The starting design is a nanobody that sets its three binding loops (CDRs) and part of its framework against two helices and a neighbouring loop of its target, a DUF2267 domain-containing protein from Desulfocurvibacter africanus. Every structure and binding outcome here is computed, not measured.

Target: MRYEQFVESVRERAGIESRREAEQTVEAFLGTLGERLPRTERDGLEAQLPNQLKNMFSCDRGTDRYDLEEFYNRAEKRMKIGYPQALERCKAVAGVLKDAVSEAYIKKVLHGLPAEYEELFGMREPGPLSPGTPEGDRGH

Starting nanobody: EVQLVESGGGLVQTGDSLRLSCAASGSSSGFSQMAWFRQAPGKQRELVARVIGLTSTTYADFAKVRFTISRDTAKQTVYLQMSSLRPEDTAVYYCAVRDRSSDYWGQGTQVTVSS

Here is the predicted structure of the unmutated complex.
């Protein structure tokens, strides 16, 4: 997938009006993903991406091990939008990335991550809300 | 402090429509998931529908055709539009939300569908 196709696919899938905002969204997502992935998986994804995306994805520091909630928090900060919107945009970019590099390779990358990261790529439903009690959540 | 207020329940006849509303407050950054559950007498609470993020929806099989979930992010409100209601839809309907990693539940609103 070429750079222009990648950005346009994200723009359409995320419902983003401007190409510049779509590019910023892609940059924020890949920057966050680059921090999270082990070097081997990061390098393997970079090798499959257009040159314009590689610099967005590269990170010189070591891997930051964090859960999916912290992934979304960091992406939210980079995108400078609200958390539910950032979550939705992250899932849109992840979907385009899966199309660009193959689902089989994304599964290989996910094998090295906490299982909840499958949600990011649409390969697992988000965890259920706490099972029903008739009283609401005050009694946890 | 997250607070949830459900409204829109009531007594209706078979075939009627209802719109449930849940106004949520207390999240500093917004809710990552908003959902409706229901619990009929003597049954377990079950998912009706949920919105993940802003637009990604999931429905229980019984709700796929007749019910529509939506959210208004500006109002932090989630809606359940129910149509073609049947007596078996009689239940207490609960709003539930996820604020980051914490889940919160409303007190519920009764929906009763008569023959």
């Amino acid at each position: 997938m070429r750079y222009e196709q990648f950005v346009e696919s994200v723009r359409e899938r995320a419902g983003i009006e401007s190409r510049r905002e779509a590019e910023q969204t892609v940059e924020a997502f890949l920057g966050t993903l680059g921090e999270r992935l082990p070097r081997t998986e990061r390098d393997g994804l970079e090798a499959q991406l257009p040159n314009q995306l590689k610099n967005m994805f590269s990170c010189d520091r070591g891997t930051d091990r964090y859960d999916l909630e912290e992934f979304y928090n960091r992406a939210e900060k980079r995108m400078k939008i609200g958390y539910p919107q950032a979550l939705e945009r992250c899932k849109a970019v992840a979907g385009v990335l899966k199309d660009a590099v193959s689902e089989a390779y994304i599964k290989k990358v996910l094998h090295g991550l906490p299982a909840e990261y499958e949600e990011l790529f649409g390969m697992r439903e988000p965890g259920p809300l706490s099972p029903g009690t008739p009283e609401g959540d005050r009694g946890h | 402090e997250v607070q949830l207020v459900e409204s829109g329940g009531g007594l209706v006849q078979t075939g009627d429509s209802l719109r449930l509303s849940c106004a949520a407050s207390g999240s500093s950054s917004g809710f990552s998931q908003m959902a409706w559950f229901r619990q009929a007498p003597g049954k377990q609470r079950e998912l009706v529908a949920r919105v993940i993020g802003l637009t990604s929806t999931t429905y229980a099989d019984f709700a796929k055709v007749r019910f529509t979930i939506s959210r208004d992010t500006a109002k932090q409100t989630v809606y359940l539009q129910m149509s073609s209601l049947r007596p078996e839809d009689t239940a207490v309907y609960y709003c539930a939300v996820r604020d980051r990693s914490s889940d919160y539940w409303g007190q519920g609103t009764q929906v009763t569908v008569s023959s």

Numbering runs sequentially along each chain, with no antibody scheme. CDR1 lies against target Y83, CDR2 reaches target E88 and E125, and CDR3 meets target E69, N73 and E76 and the loop around L129. Each round makes swaps in the incumbent, the best nanobody so far.

Problem: What does S101→K do in CDR3?

Solution: It is predicted to be harmless, with no real gain. Lysine forms a salt bridge with target D67 and keeps the backbone hydrogen bond to target E69, but loses serine's other bond to E69. The trade seems even, and S101 stays.

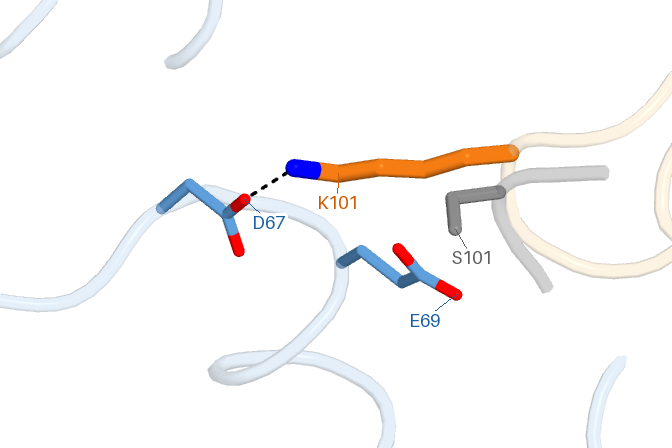
S101→K beside target D67 and E69, with the old side chain gray, the new one orange and target residues blue. Here and below, any dashes link polar atoms that lie close in one sampled model; a bond that most other predictions lack is treated as absent in the text.

Problem: How does F31→L + S102→I, in CDR1 and CDR3, fare?

Solution: The variant is a better predicted binder and becomes the incumbent. Position 31 only grazes target P84 before and after, and 102 has no lasting contact, so neither explains the gain directly. Elsewhere, binder R45 and W105 engage target G132, while S101 loses its backbone bond to target E69.

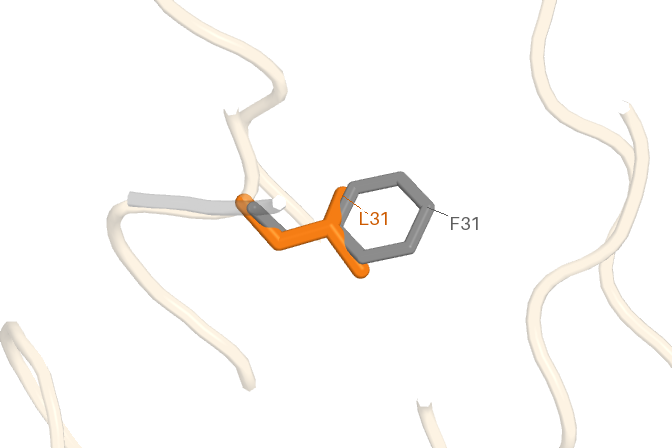
F31→L, with no target residue near enough to draw.

Problem: What about S56→Y + R100→N, in CDR2 and CDR3?

Solution: The pair is predicted to diminish binding sharply, leaves no reliable pose, and is dropped. S56 only brushes target E88, whereas R100 lies against target E69 and Y83, hydrogen-bonds to N73 and pairs with E76. Short, neutral asparagine probably cannot replace all that, though tyrosine may share the blame.

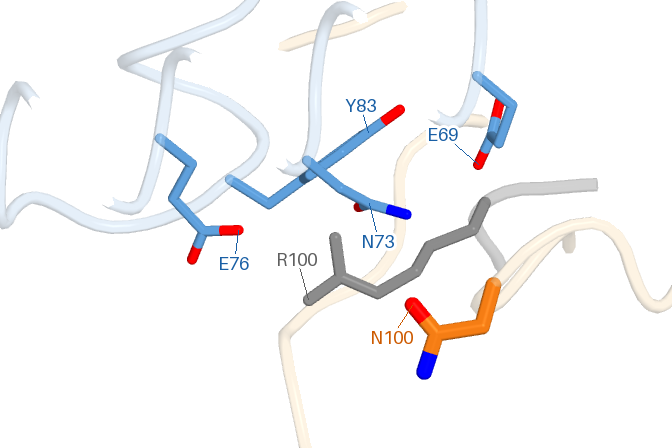
R100→N with target E69, N73, E76 and Y83.

Problem: What happens with I52→W in CDR2?

Solution: This is a far poorer predicted binder, and I52 stays. Isoleucine rests on target P126, but with tryptophan no trustworthy pose emerges. The larger ring may not settle among its present neighbours.

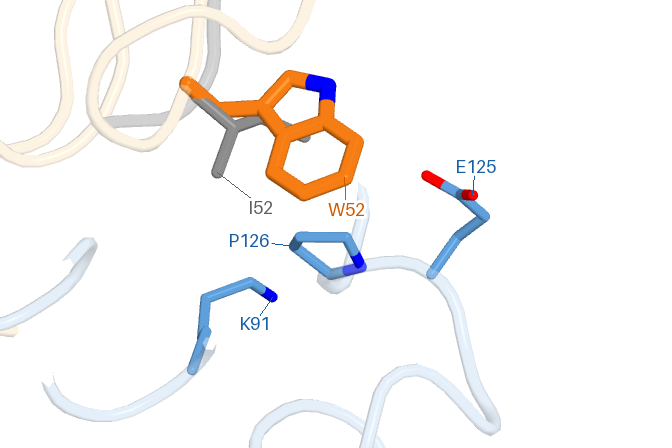
I52→W laid onto the incumbent's pose, near target K91, E125 and P126.

Problem: How does T55→H + R98→G, in CDR2 and CDR3, turn out?

Solution: It is predicted to be very harmful and is discarded, its placement uncertain. T55 hydrogen-bonds to target E88, while R98 bonds to the backbone of target G127 and P128 and leans on L129. Glycine removes that side chain and may loosen CDR3, a plausible but untested cause.

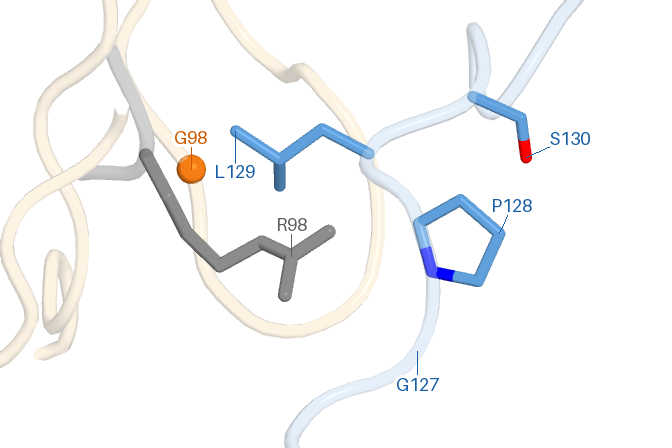
R98→G with target G127, P128, L129 and S130.

Problem: What follows from A35→I + G53→V, in CDR1 and CDR2?

Solution: Together they are predicted to diminish binding greatly, with no dependable pose, and the incumbent stands. A35 sits at the fringe of target L129, and G53 skims target P84, L87 and E88. Either branched replacement might crowd a tight space.

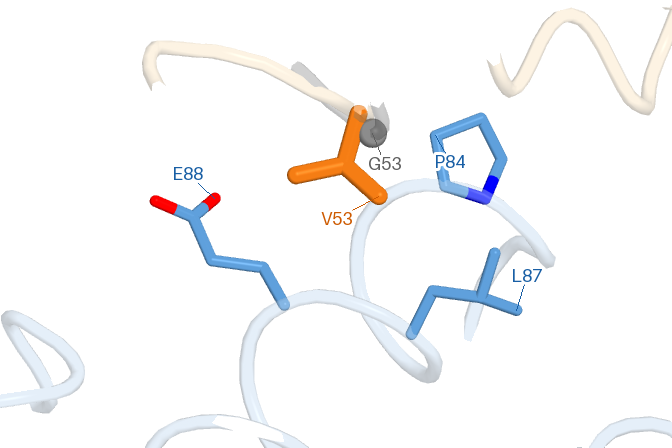
G53→V with target P84, L87 and E88.

Problem: And L31→V + G53→R?

Solution: This too is a much poorer predicted binder, lacks a credible pose, and is set aside. L31 has little contact to lose. Long, charged arginine may not fit where glycine approaches the target helix, although the pairing leaves the cause open.

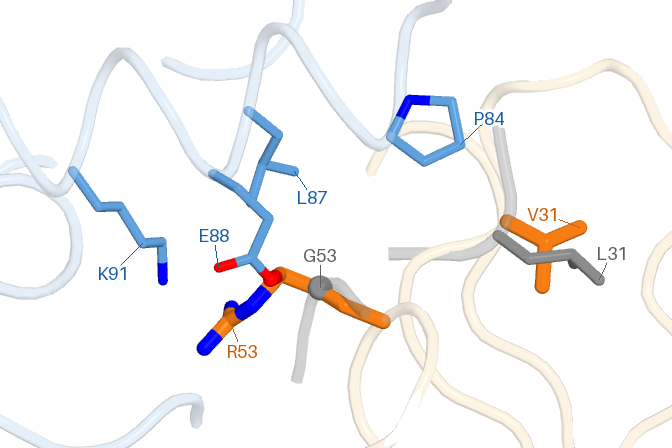
G53→R + L31→V with target P84, L87, E88 and K91.

Problem: What comes of S29→W + T55→H, in CDR1 and CDR2?

Solution: The pair is predicted to be harmless but no improvement, so the incumbent stays. Tryptophan, like serine here, only brushes target Y83, and binder W105 slips off target G132. Histidine preserves threonine's hydrogen bonds and packing with target E88, which points to R98→G as the likelier trouble earlier.

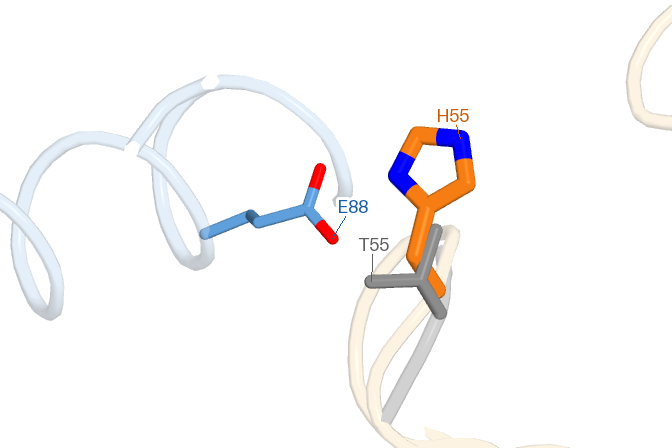
T55→H beside target E88.

Problem: What does T58→I do in CDR2?

Solution: It is predicted to be harmful and is not kept. Both residues scarcely reach target E125, and binder R50 and S101 even gain hydrogen bonds, to target P126 and E69. The contacts do not explain the loss.

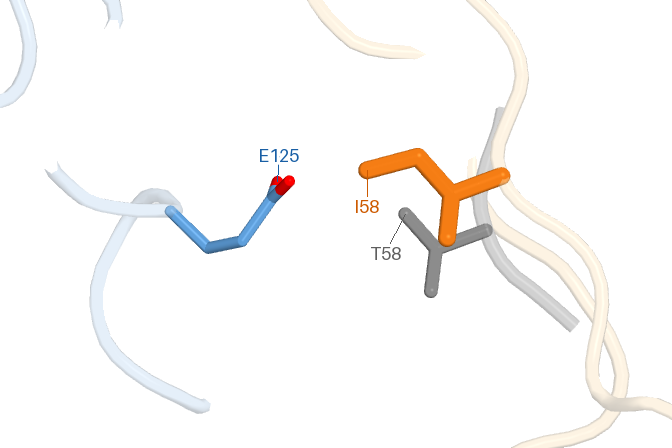
T58→I beside target E125.

Problem: How does G53→A fare?

Solution: Alanine is predicted to boost binding and joins the incumbent. Where glycine only skims the helix, the added methyl group nestles against target L87 and E88. With the valine and arginine results, this suggests room for a small side chain and little more.

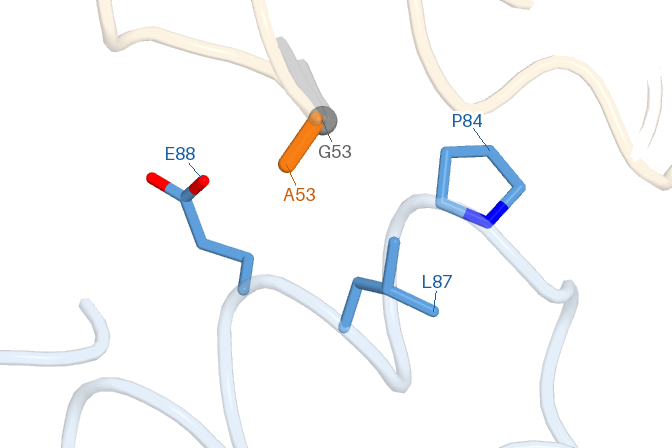
G53→A with target P84, L87 and E88.

Problem: What about V97→Y + R100→W in CDR3?

Solution: The variant is a far poorer predicted binder, with no convincing pose, and is dropped. V97 has only marginal contact with target L129. Tryptophan cannot reproduce R100's salt bridge to target E76, a likely cost, though the bulkier residue at 97 could also disturb the loop.

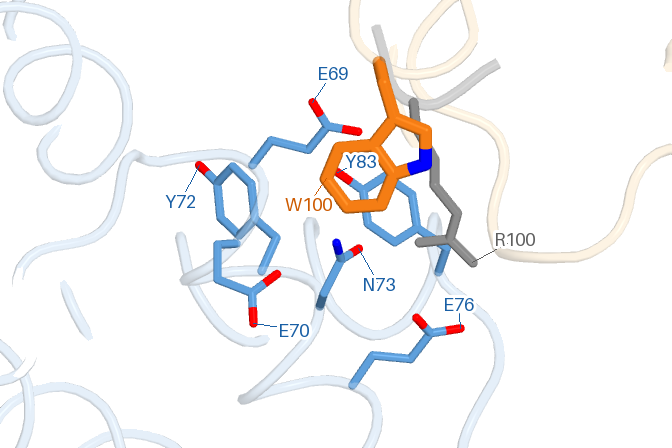
R100→W laid onto the incumbent's pose, with target E69, E70, Y72, N73, E76 and Y83.

Problem: What happens with D103→S in CDR3?

Solution: It is predicted to be very harmful, so D103 stays. Serine keeps the hydrogen bond to target S130's backbone but loses a second bond to S130 and the packing against L129 and S130. Binder R98 also lets go of the backbone of target G127 and P128, and R50 loses its salt bridge to E125 while gaining a bond to G127. Aspartate may help organize the whole grip on this loop.

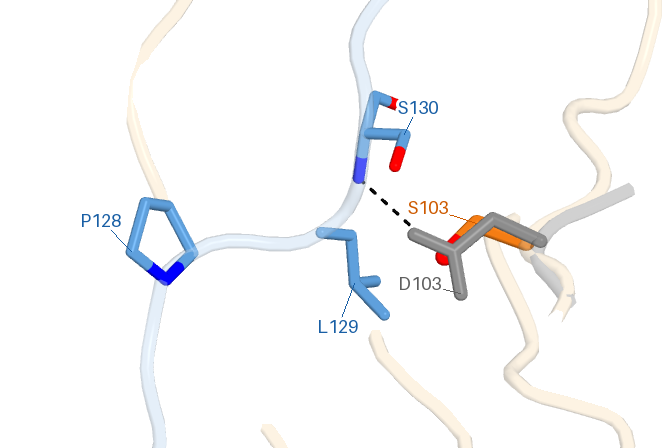
D103→S with target P128, L129 and S130.

Problem: How does I52→W + T58→N turn out?

Solution: The pair is predicted to be helpful and is carried forward. Tryptophan extends isoleucine's contact with target P126 to Y72, L87 and K91, and asparagine adds a hydrogen bond to target E125. Binder S56 now bonds to target K91, R50 rests against P126, and Q33 trades contact with L129 for a bond to G127's backbone. Since I52→W fared badly before, A53, N58 or both presumably help accommodate the ring.

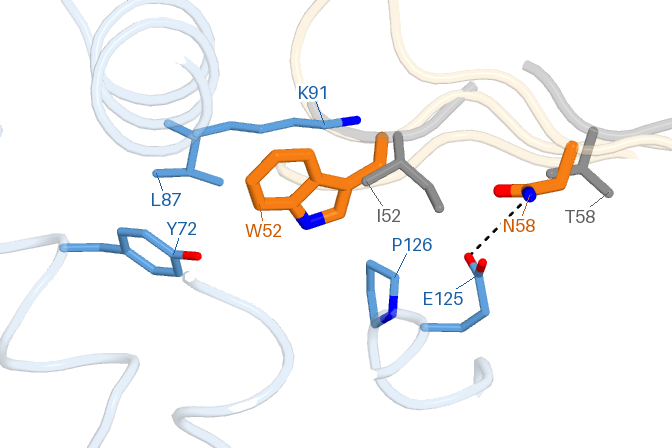
I52→W + T58→N with target Y72, L87, K91, E125 and P126.

Problem: What does R98→K do?

Solution: Predicted binding is essentially unchanged, and R98 stays. Lysine loses the hydrogen bonds to the backbone of target G127 and P128 but still lies against L129. A long, positive side chain may matter more here than those particular bonds.

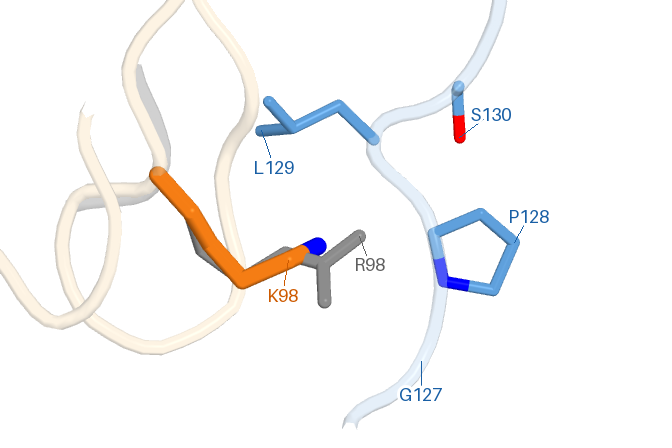
R98→K with target G127, P128, L129 and S130.

Problem: What comes of L31→F + S56→T?

Solution: This is a better predicted binder and the new incumbent. Restored phenylalanine grazes target P84 as leucine does, and threonine keeps serine's hydrogen bond to target K91. Threonine's branching might steady CDR2, but the contacts show no cause, and neither swap can be credited alone.

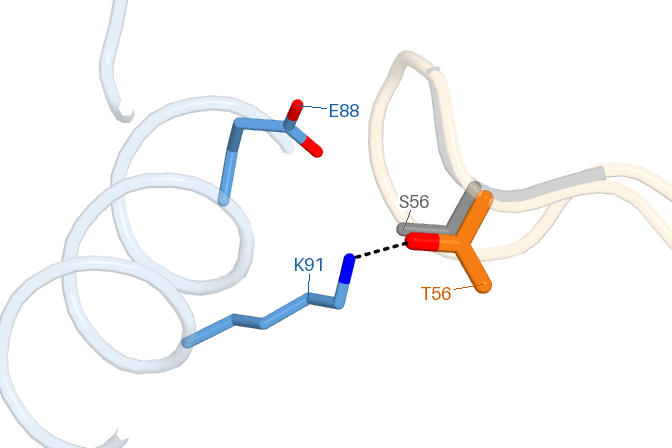
S56→T with target E88 and K91.

Problem: How does N58→L fare?

Solution: It is predicted to be harmless, without benefit, and N58 stays. In this incumbent asparagine is only just within reach of target E125, so leucine apparently gives up little by losing touch. Binder R50 also stops resting against target P126.

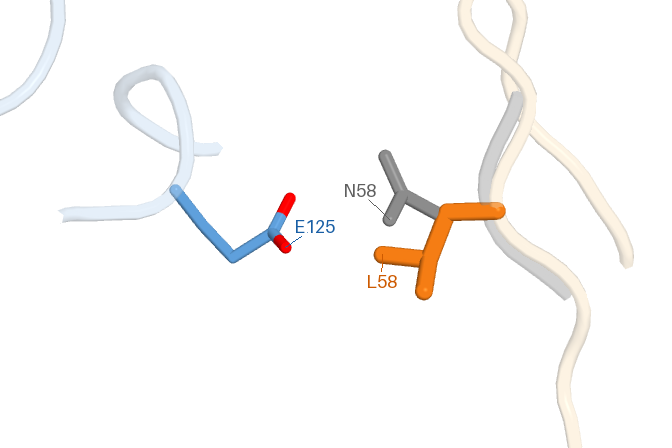
N58→L near target E125.

Problem: What about S29→D + S32→R in CDR1?

Solution: The pair is predicted to diminish binding markedly and is rejected. Position 29 loses its backbone hydrogen bond to target Y83 and puts a negative charge near target E76. Arginine extends serine's contact with Y83 to target Y72 and L87 and forms a salt bridge with E119. Binder R100 and W105 add packing, but R50 loses its salt bridge to target E125 and S101 its backbone bond to E69. Repulsion, a shift forced by arginine, or both may outweigh the gains.

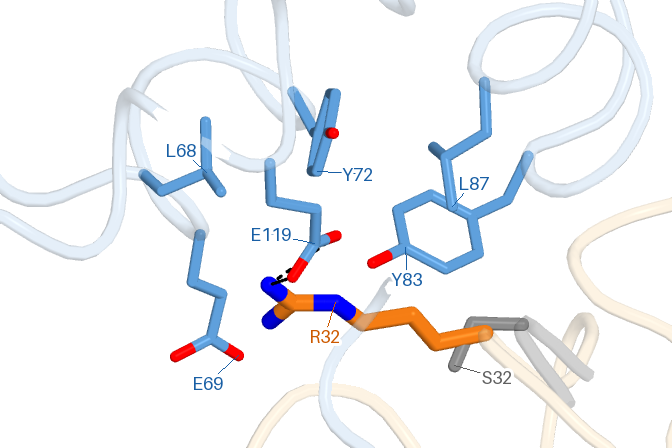
S32→R with target L68, E69, Y72, Y83, L87 and E119.

The best design overall comes from round 15 and carries I52→W + G53→A + S56→T + T58→N + S102→I. It is a far better predicted binder than the start, with a confidently modelled interface.

Final nanobody: EVQLVESGGGLVQTGDSLRLSCAASGSSSGFSQMAWFRQAPGKQRELVARVWALTTTNYADFAKVRFTISRDTAKQTVYLQMSSLRPEDTAVYYCAVRDRSIDYWGQGTQVTVSS

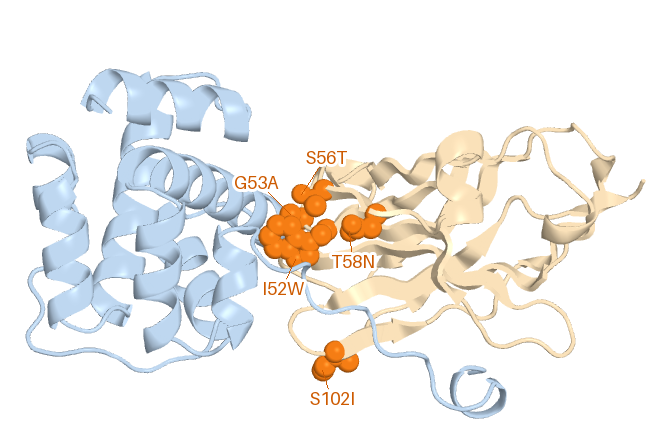
The whole final complex, target pale blue and binder pale orange, with side chains that differ from the start as orange spheres.

For this target, the predictions favor a CDR2 that fits closely against the helix bearing L87, E88 and K91. That means small alanine at binder position 53, tryptophan at 52 given suitable neighbours, L54 against the helix, and hydrogen-bonding side chains at 55 and 56. They also favor retaining R50 and R100 opposite target E125 and E76. Along the target loop around L129, they favor aspartate at binder position 103 and a long, positive side chain at 98, with Q33, F37 and W105 supplying further contact.

The changes to avoid are serine at binder position 103 and isoleucine at 58. Less certainly, because they appear only in pairs, the predictions also discourage bulk at 53, glycine at 98, replacing R100, and combining an acid at 29 with arginine at 32.